# Fitting a minibinder to a glutaredoxin family protein

The target is a glutaredoxin family protein from the Bacteroidota/Chlorobiota group, possibly a single domain of it.

Target sequence: MFARFFRRRAKPAITMIFLSKEDCHLCDVALEAVEQARRKYPFNLEIIKIQQGDEWWERYWDKIPVGLIDGAMIFKYRIEAEELVRKVKSRSQNLTS

Starting binder, 92 residues: SEELRKIDSFLYQFSDLKDQVVDAAKRGASKGAILKLIRQMIRLIRRYLKHLRRNPDVRGRAIEMVEFLRRLFKNDPDVVRFADAAIRALKS

Co-folded model of the target and the binder:
């Protein structure tokens, strides 16, 4: 009982889905910022390279790179690492409060 | 930087205008309303042209957005003509 309540604080609660594609300089730049943010404030990252014909493509093809958390768009095109840290901290605090 | 802020502003505005054209088409808006939005896109290209020339990735993205609209309206010669004008401006 006692140990169960304390262990929930140790795991990252936030997963970002990072939508990208091949040959995308904007995506490369944004991913560098995302990794910089993850070094300062760890969160899970799933990278998806979208392809023509899949469900991600029709919705996001002109907006990549896109960062999604819980289905919500956190950013498109560009993000600064410090801004992303603030956004993830805010979401993490709401989950634990 | 100032250059990054300019090109990001273009991307947000251009993508938003593209989405407005798509939404207008879905609602059955008039050809005049659609052409007005595309003219705004052309005006935006002209305003940001020096920044677009410096940022070929963003210029390429803008061309892809216009090519998408060109395909969407392939049976409307007036819209196709405006889309071709936008592509020429982007490549100028």
């Amino acid at each position: 009982m006692f140990a169960r309540f304390f262990r929930r604080r140790a795991k990252p609660a936030i997963t970002m889905i990072f939508l990208s594609k091949e040959d995308c300089h904007l995506c490369d730049v944004a991913l560098e910022a995302v990794e910089q943010a993850r070094r300062k404030y760890p969160f899970n990252l799933e990278i998806i390279k979208i392809q023509q014909g899949d469900e991600w493509w029709e919705r996001y093809w002109d907006k990549i790179p896109v960062g999604l958390i819980d289905g919500a768009m956190i950013f498109k095109y560009r993000i600064e690492a410090e801004e992303l840290v603030r956004k993830v901290k805010s979401r993490s605090q709401n989950l634990t409060s | 930087s100032e250059e990054l802020r300019k090109i990001d502003s273009f991307l947000y505005q251009f993508s938003d205008l593209k989405d407005q054209v798509v939404d207008a088409a879905k609602r059955g808006a008039s050809k005049g309303a659609i052409l007005k939005l595309i003219r705004q896109m052309i005006r935006l290209i002209r305003r940001y042209l020096k920044h677009l020339r410096r940022n070929p990735d963003v210029r390429g993205r803008a061309i892809e957005m216009v090519e998408f609209l060109r395909r969407l309206f392939k049976n409307d010669p007036d819209v196709v003509r405006f889309a071709d004008a936008a592509i020429r401006a982007l490549k100028s």

The target site spans helical H25, L26 and W57, strand residues F75 and K76, and loop residues K21, Q52, W61 to I64, Y77, R78 and E80. The binder faces it with helices 1 and 3.

All structures and binding effects here are computed, not measured. Each trial changes the baseline, the best design so far. Residues belong to the binder unless marked as the target's.

## Helices 1 and 3 across the site

Problem 1. S15 hydrogen-bonds to target Y77, K18 pairs with target D62, and M65 packs against target W61 and D62. Is predicted binding worse or better with S15P/K18S/M65S?

Solution. Much worse, with no reliable pose. Proline may distort helix 1, while the serines probably give up a salt bridge and nonpolar packing.

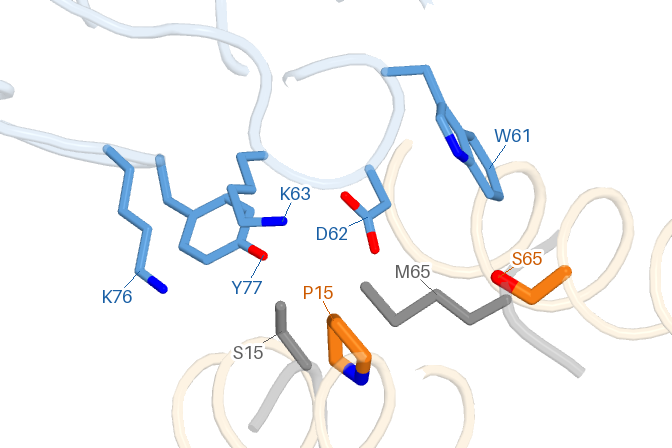
S15P/M65S near target W61, D62 and Y77, with old side chains gray, new ones orange and target residues blue. Dashes in these pictures mark polar contacts in a single prediction; the text goes by what most predictions agree on, which may be fewer bonds.

Problem 2. L4 grazes target R78, K18 pairs with target D62, and F68 rests on target W61. What would you expect from L4W/K18S/F68W?

Solution. Expect far weaker binding. No clear placement emerges; the tryptophans may be too bulky.

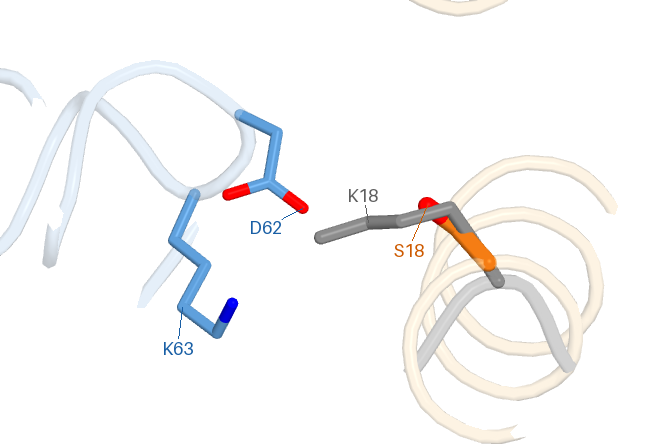
K18S beside target D62 and K63.

Problem 3. Y12 lies against target K76 and Y77, bonding to the former's backbone. R61 hydrogen-bonds to the backbone of target D62 and I64, and M65 contacts target W61 and D62. Is predicted binding better after Y12D/R61H/M65I, or not?

Solution. Not. It's much worse. D12 gains a salt bridge to target K76 and I65 keeps its packing, but H61 no longer reaches target I64, and S15's bond to target Y77 disappears. The new charge pair apparently cannot repay the losses.

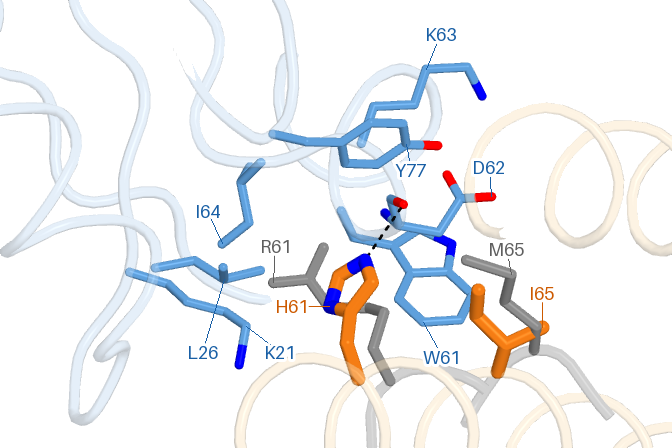
R61H/M65I near target W61, D62 and I64.

Problem 4. L11 packs against target Y77, D19 pairs with target K63, and F68 contacts target W61. What does L11F/D19E/F68N do to predicted affinity?

Solution. Reduces it sharply, leaving the pose uncertain. Phenylalanine may crowd target Y77, and asparagine is probably a poor cover for a tryptophan ring.

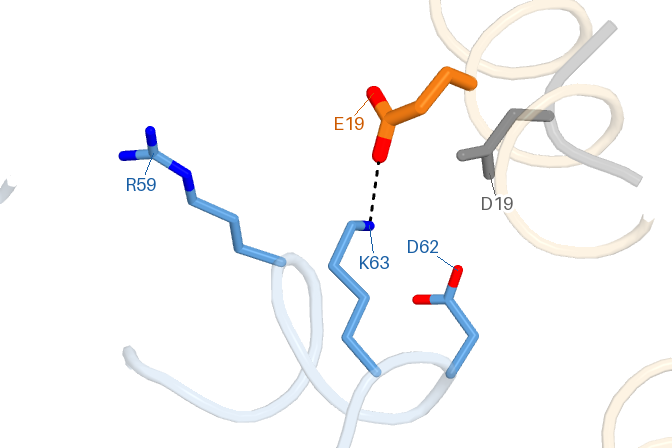
D19E near target R59, D62 and K63.

Problem 5. L11 and S15 both meet target Y77, while E64 pairs with target K21 and touches target W61. Is modelled binding worse or better with L11I/S15Y/E64M?

Solution. Far worse, without a dependable pose. Tyrosine may not fit serine's space, and methionine cannot form a salt bridge.

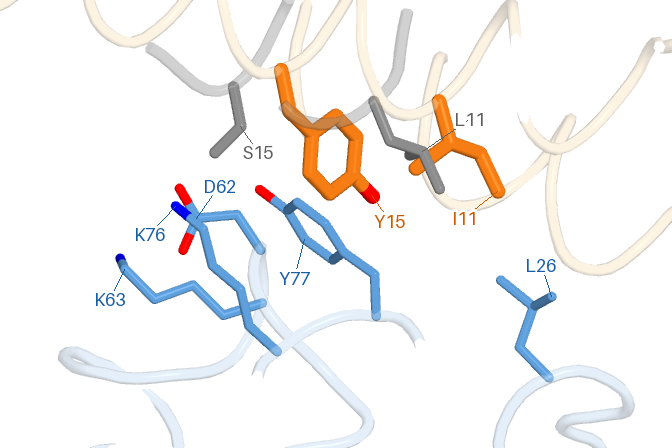
S15Y/L11I near target K76 and Y77.

## Around target W61 and D62

Problem 6. R47, in helix 2, has no lasting target contact. D57 lies against target H25, and M65 against target W61 and D62. What would you expect if R47K/D57H/M65I were applied?

Solution. Expect stronger binding, probably; this becomes the baseline. H57 and I65 keep the same partners, K47 stays uninvolved, and Y12 loses its backbone bond to target K76. The contacts leave the gain unexplained, and no single change can claim it.

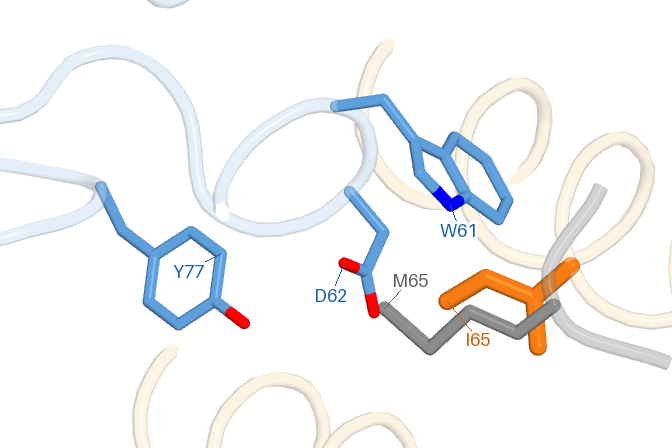
M65I near target W61, D62 and Y77.

Problem 7. K18 pairs with target D62 but sits near the positive target K63. F68 packs against target W61, and loop residue N75 has no stable contact. Is predicted binding better after K18I/F68I/N75D, or not?

Solution. Better, yes, and all three changes carry forward. I18 packs against target D62, I68 reaches both target W57 and W61, and D75 remains uninvolved. L11 gains packing on target R78, and S15 a hydrogen bond to target K76. Broader packing and relief from charge repulsion may outweigh the lost salt bridge.

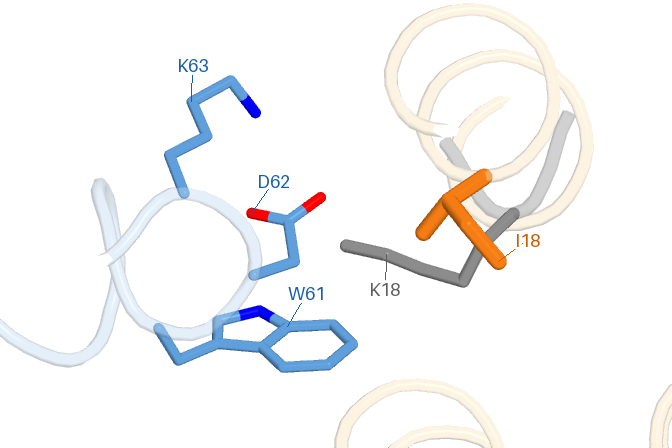
K18I beside target W61, D62 and K63.

## From target R78 to H25

Problem 8. D8 and D19 form salt bridges with target R78 and K63 respectively, and S15 hydrogen-bonds to target K76 and Y77. What does D8E/S15Y/D19Q do to computed affinity?

Solution. Reduces it greatly, and no convincing pose remains. Tyrosine again may crowd position 15, while glutamine removes the charge facing target K63.

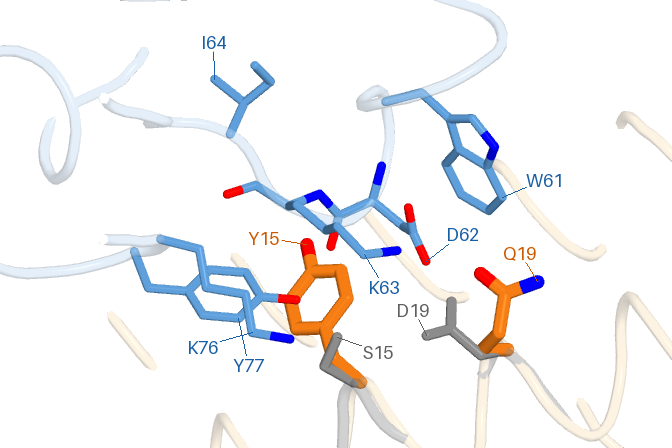
S15Y/D19Q overlaid on the baseline pose, near target K63, K76 and Y77.

Problem 9. D8 pairs with target R78, L11 packs against target Y77 and R78, and I65 against target W61 and D62. Is predicted binding worse or better with D8L/L11I/I65R?

Solution. Much worse, with placement unresolved. Leucine forfeits the salt bridge, and arginine likely puts a bulky charge where nonpolar packing fits.

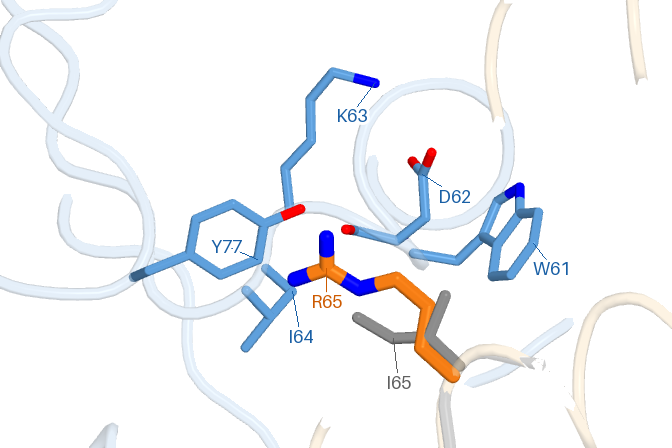
I65R overlaid on the baseline pose, near target W61 and D62.

Problem 10. I18 touches target D62, H57 touches target H25, and E64 pairs with target K21. What would you expect from I18V/H57Q/E64Q?

Solution. Expect much weaker binding, likely. The pose is unreliable. As in trial 5, neutralizing position 64 may cost a useful attraction, though the other changes could matter too.

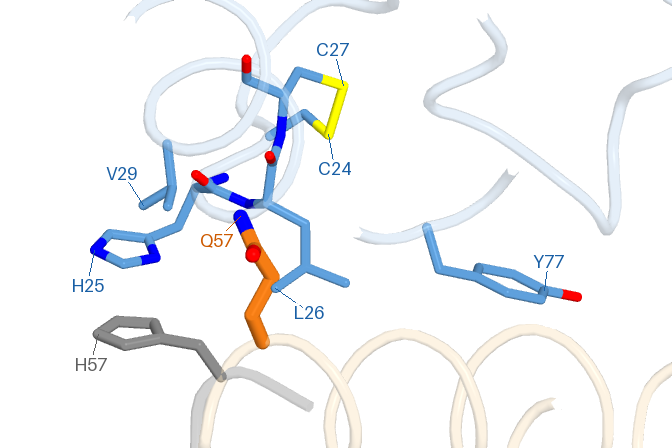
H57Q overlaid on the baseline pose, near target H25, L26 and V29.

Problem 11. D8 pairs with target R78, I65 contacts target W61 and D62, and L72 covers target W57 and W61. Is modelled binding better after D8W/I65Q/L72G, or not?

Solution. Not. It's far worse, with no settled pose. Besides losing an acid, the binder probably loses nonpolar cover for the target's tryptophans, and glycine may loosen helix 3.

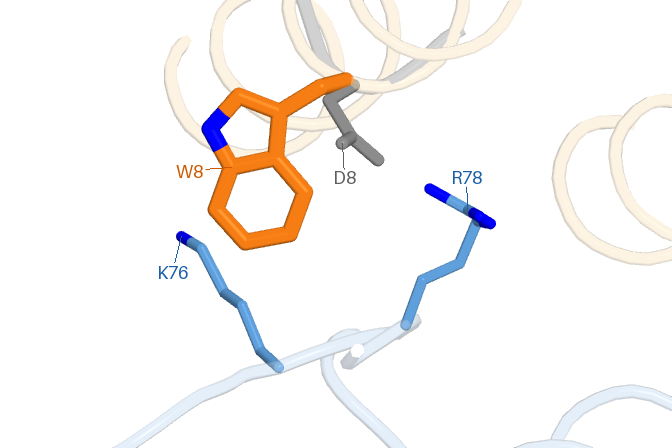
D8W overlaid on the baseline pose, near target K76 and R78.

## Along target K76 and R78

Problem 12. L11 packs against target Y77 and R78, Y12 against target K76, and D19 pairs with target K63. What does L11A/Y12D/D19Q do to predicted affinity?

Solution. Lowers it steeply, and the placement is doubtful. Alanine is probably too short to replace leucine's packing, and another salt bridge is forfeited at 19.

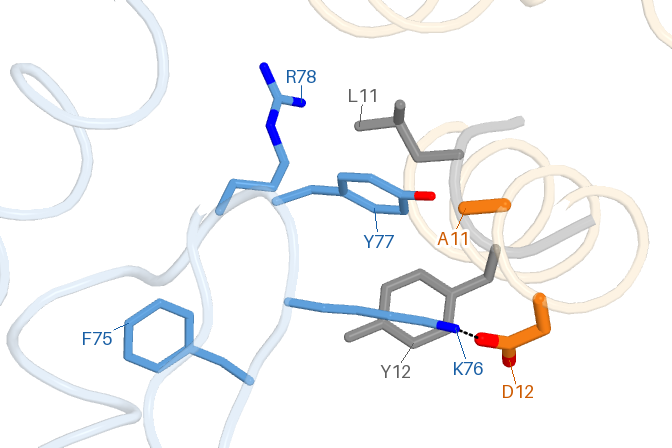
Y12D/L11A near target K76, Y77 and R78.

Problem 13. I7 skims target R78, Y12 rests on target K76, and R71 hydrogen-bonds to target Q52. Is computed binding worse or better with I7Q/Y12R/R71N?

Solution. Far worse. Q7 still skims target R78, but R12 and N71 hold no lasting contacts, and S15 loses its bond to target Y77. Target K76 may repel arginine, while asparagine seems too short to reach target Q52.

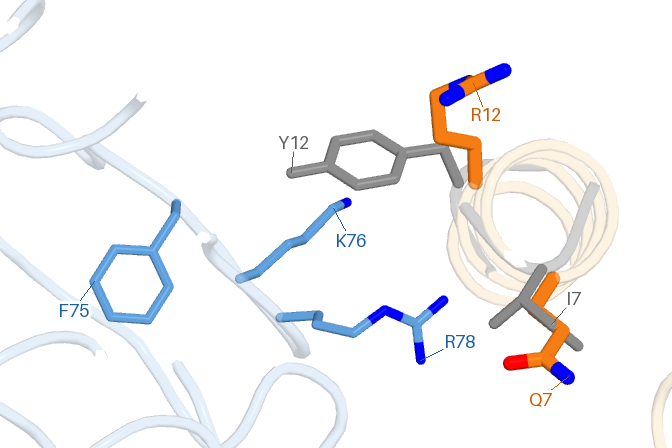
Y12R/I7Q near target F75, K76 and R78.

Problem 14. L4 packs against target R78, I7 brushes it, and L69 contacts target W61. What would you expect from L4M/I7V/L69Y?

Solution. Expect far weaker binding. M4 and V7 keep similar contacts, and Y69 adds packing and a hydrogen bond to target D62. However, I18 loses target D62, I68 loses target W57, and R71 loses target Q52. The larger ring may displace its neighbors.

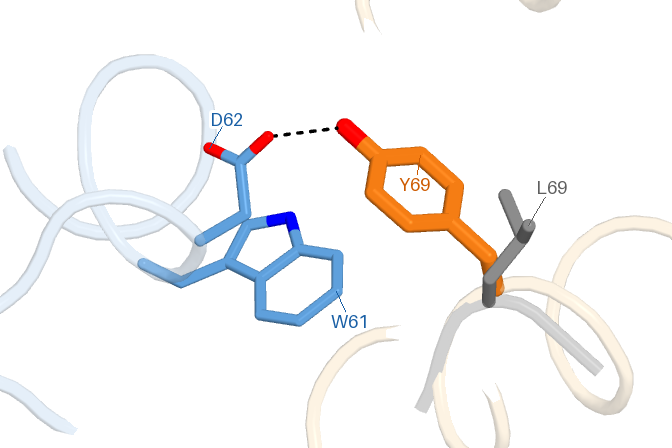
L69Y beside target W61 and D62.

## The patch around target K63

Problem 15. Y12 lies against target K76, D19 pairs with target K63, and L69 touches target W61. Is predicted binding better after Y12Q/D19E/L69I, or not?

Solution. Not better; about unchanged, so the baseline stays. Q12 only brushes target K76, E19 keeps the salt bridge, I69 keeps its packing, and H57 gains target L26 and V29. The ring at 12 seems dispensable here, and D19E alone probably does not explain trial 4.

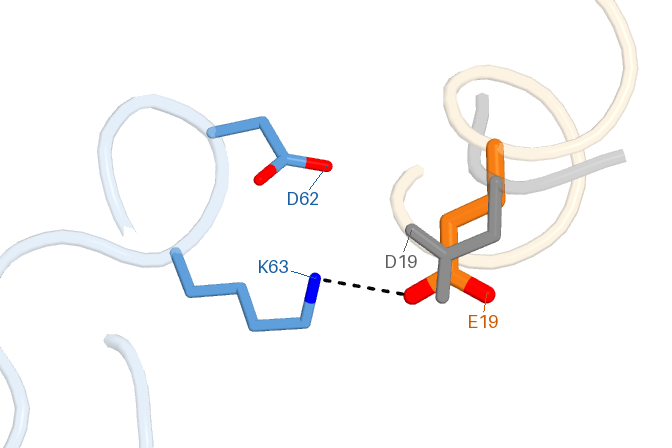
D19E beside target D62 and K63.

Problem 16. L4 contacts target R78 and D19 pairs with target K63. R61 packs against target L26 and I64 and bonds to the backbone of target W61 and I64. What does L4M/D19A/R61Q do to predicted affinity?

Solution. Reduces it greatly, with no trustworthy pose. Glutamine likely lacks arginine's reach to those backbone groups, and alanine cannot pair with lysine.

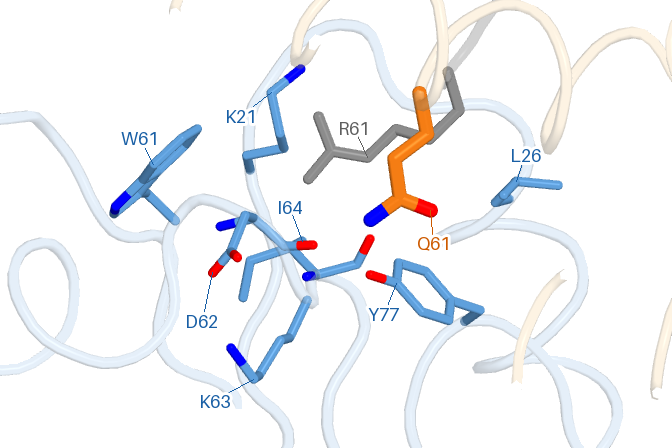
R61Q overlaid on the baseline pose, near target L26, W61 and I64.

Problem 17. I18 packs against target D62, I65 against target W61 and D62, and I68 against target W57 and W61. Is modelled binding worse or better with I18K/I65A/I68F?

Solution. Much worse, and the binder shifts. K18 regains both its salt bridge to target D62 and its repulsive neighbor, target K63. A65 merely grazes target W61, and F68 misses target W57. Thinner packing over the tryptophans plausibly contributes.

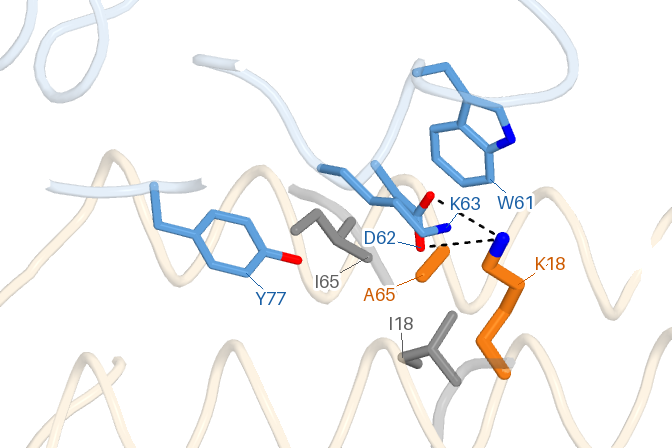
I18K/I65A near target W61, D62 and K63.

Problem 18. D19 pairs with target K63, while I65 and L69 both contact target W61. What would you expect from D19N/I65L/L69F?

Solution. Expect much weaker binding, with the pose in doubt. Asparagine loses the charge, and phenylalanine, like tyrosine earlier, may overfill position 69.

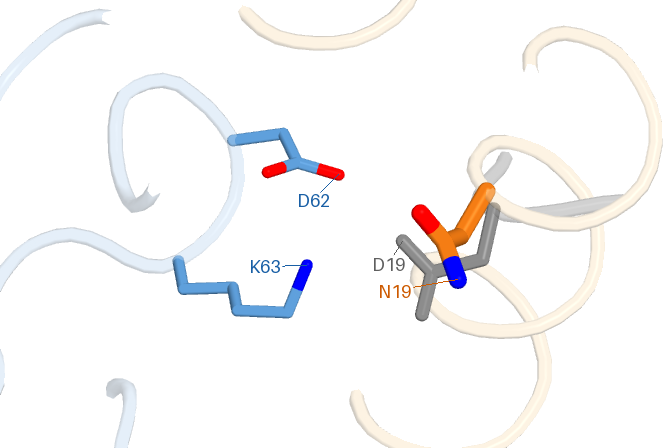
D19N overlaid on the baseline pose, near target D62 and K63.

Problem 19. L4 packs against target R78, I7 brushes it, and I18 contacts target D62. Is predicted binding better after L4H/I7V/I18L, or not?

Solution. Not. It's far worse, and no firm pose emerges. The contacts do not explain so large a drop from fairly mild changes.

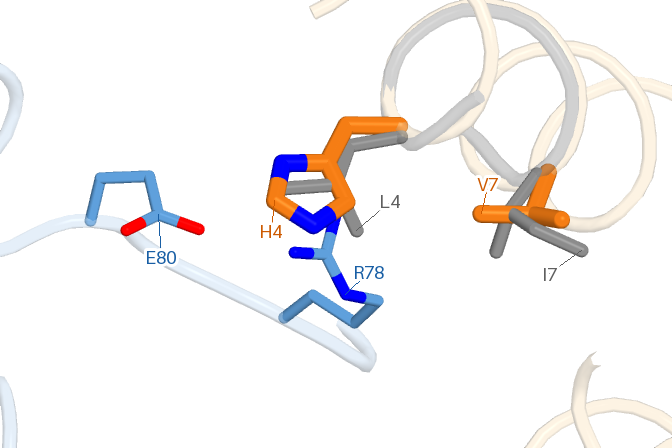
L4H/I7V overlaid on the baseline pose, near target R78 and E80.

## The whole interface

The best design comes from trial 7 and carries K18I/R47K/D57H/M65I/F68I/N75D. Its predicted binding is far better than the start's, with a confidently modelled interface.

Final binder: SEELRKIDSFLYQFSDLIDQVVDAAKRGASKGAILKLIRQMIRLIRKYLKHLRRNPHVRGRAIEIVEILRRLFKDDPDVVRFADAAIRALKS

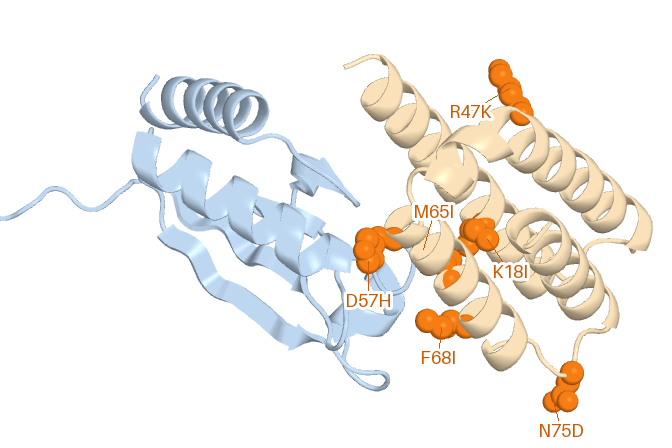
The final complex, with the target pale blue, the binder pale orange and side chains that differ from the start as orange spheres.

Because changes came in groups, preferences at single positions are inferences. On helix 3, the predictions favor aliphatic side chains over target W61 and W57: isoleucine at 65 and 68, leucine or isoleucine at 69, and leucine at 72. Around them, H57 meets target H25, R61 reaches the target backbone, E64 pairs with target K21, and R71 bonds to target Q52.

On helix 1, they favor leucines at 4 and 11 against target R78, a small serine at 15 beside target K76 and Y77, and isoleucine at 18 against target D62. Aspartate at 8 pairs with target R78, and either acid at 19 pairs with target K63. Position 12 accepts neutral tyrosine or glutamine.

The predictions argue against charge at 12, proline or bulk at 15, small or polar residues at 65, aromatic rings at 69, and neutralizing the acids at 8, 19 or 64. They also caution against gaining a salt bridge or hydrogen bond at the expense of the surrounding fit.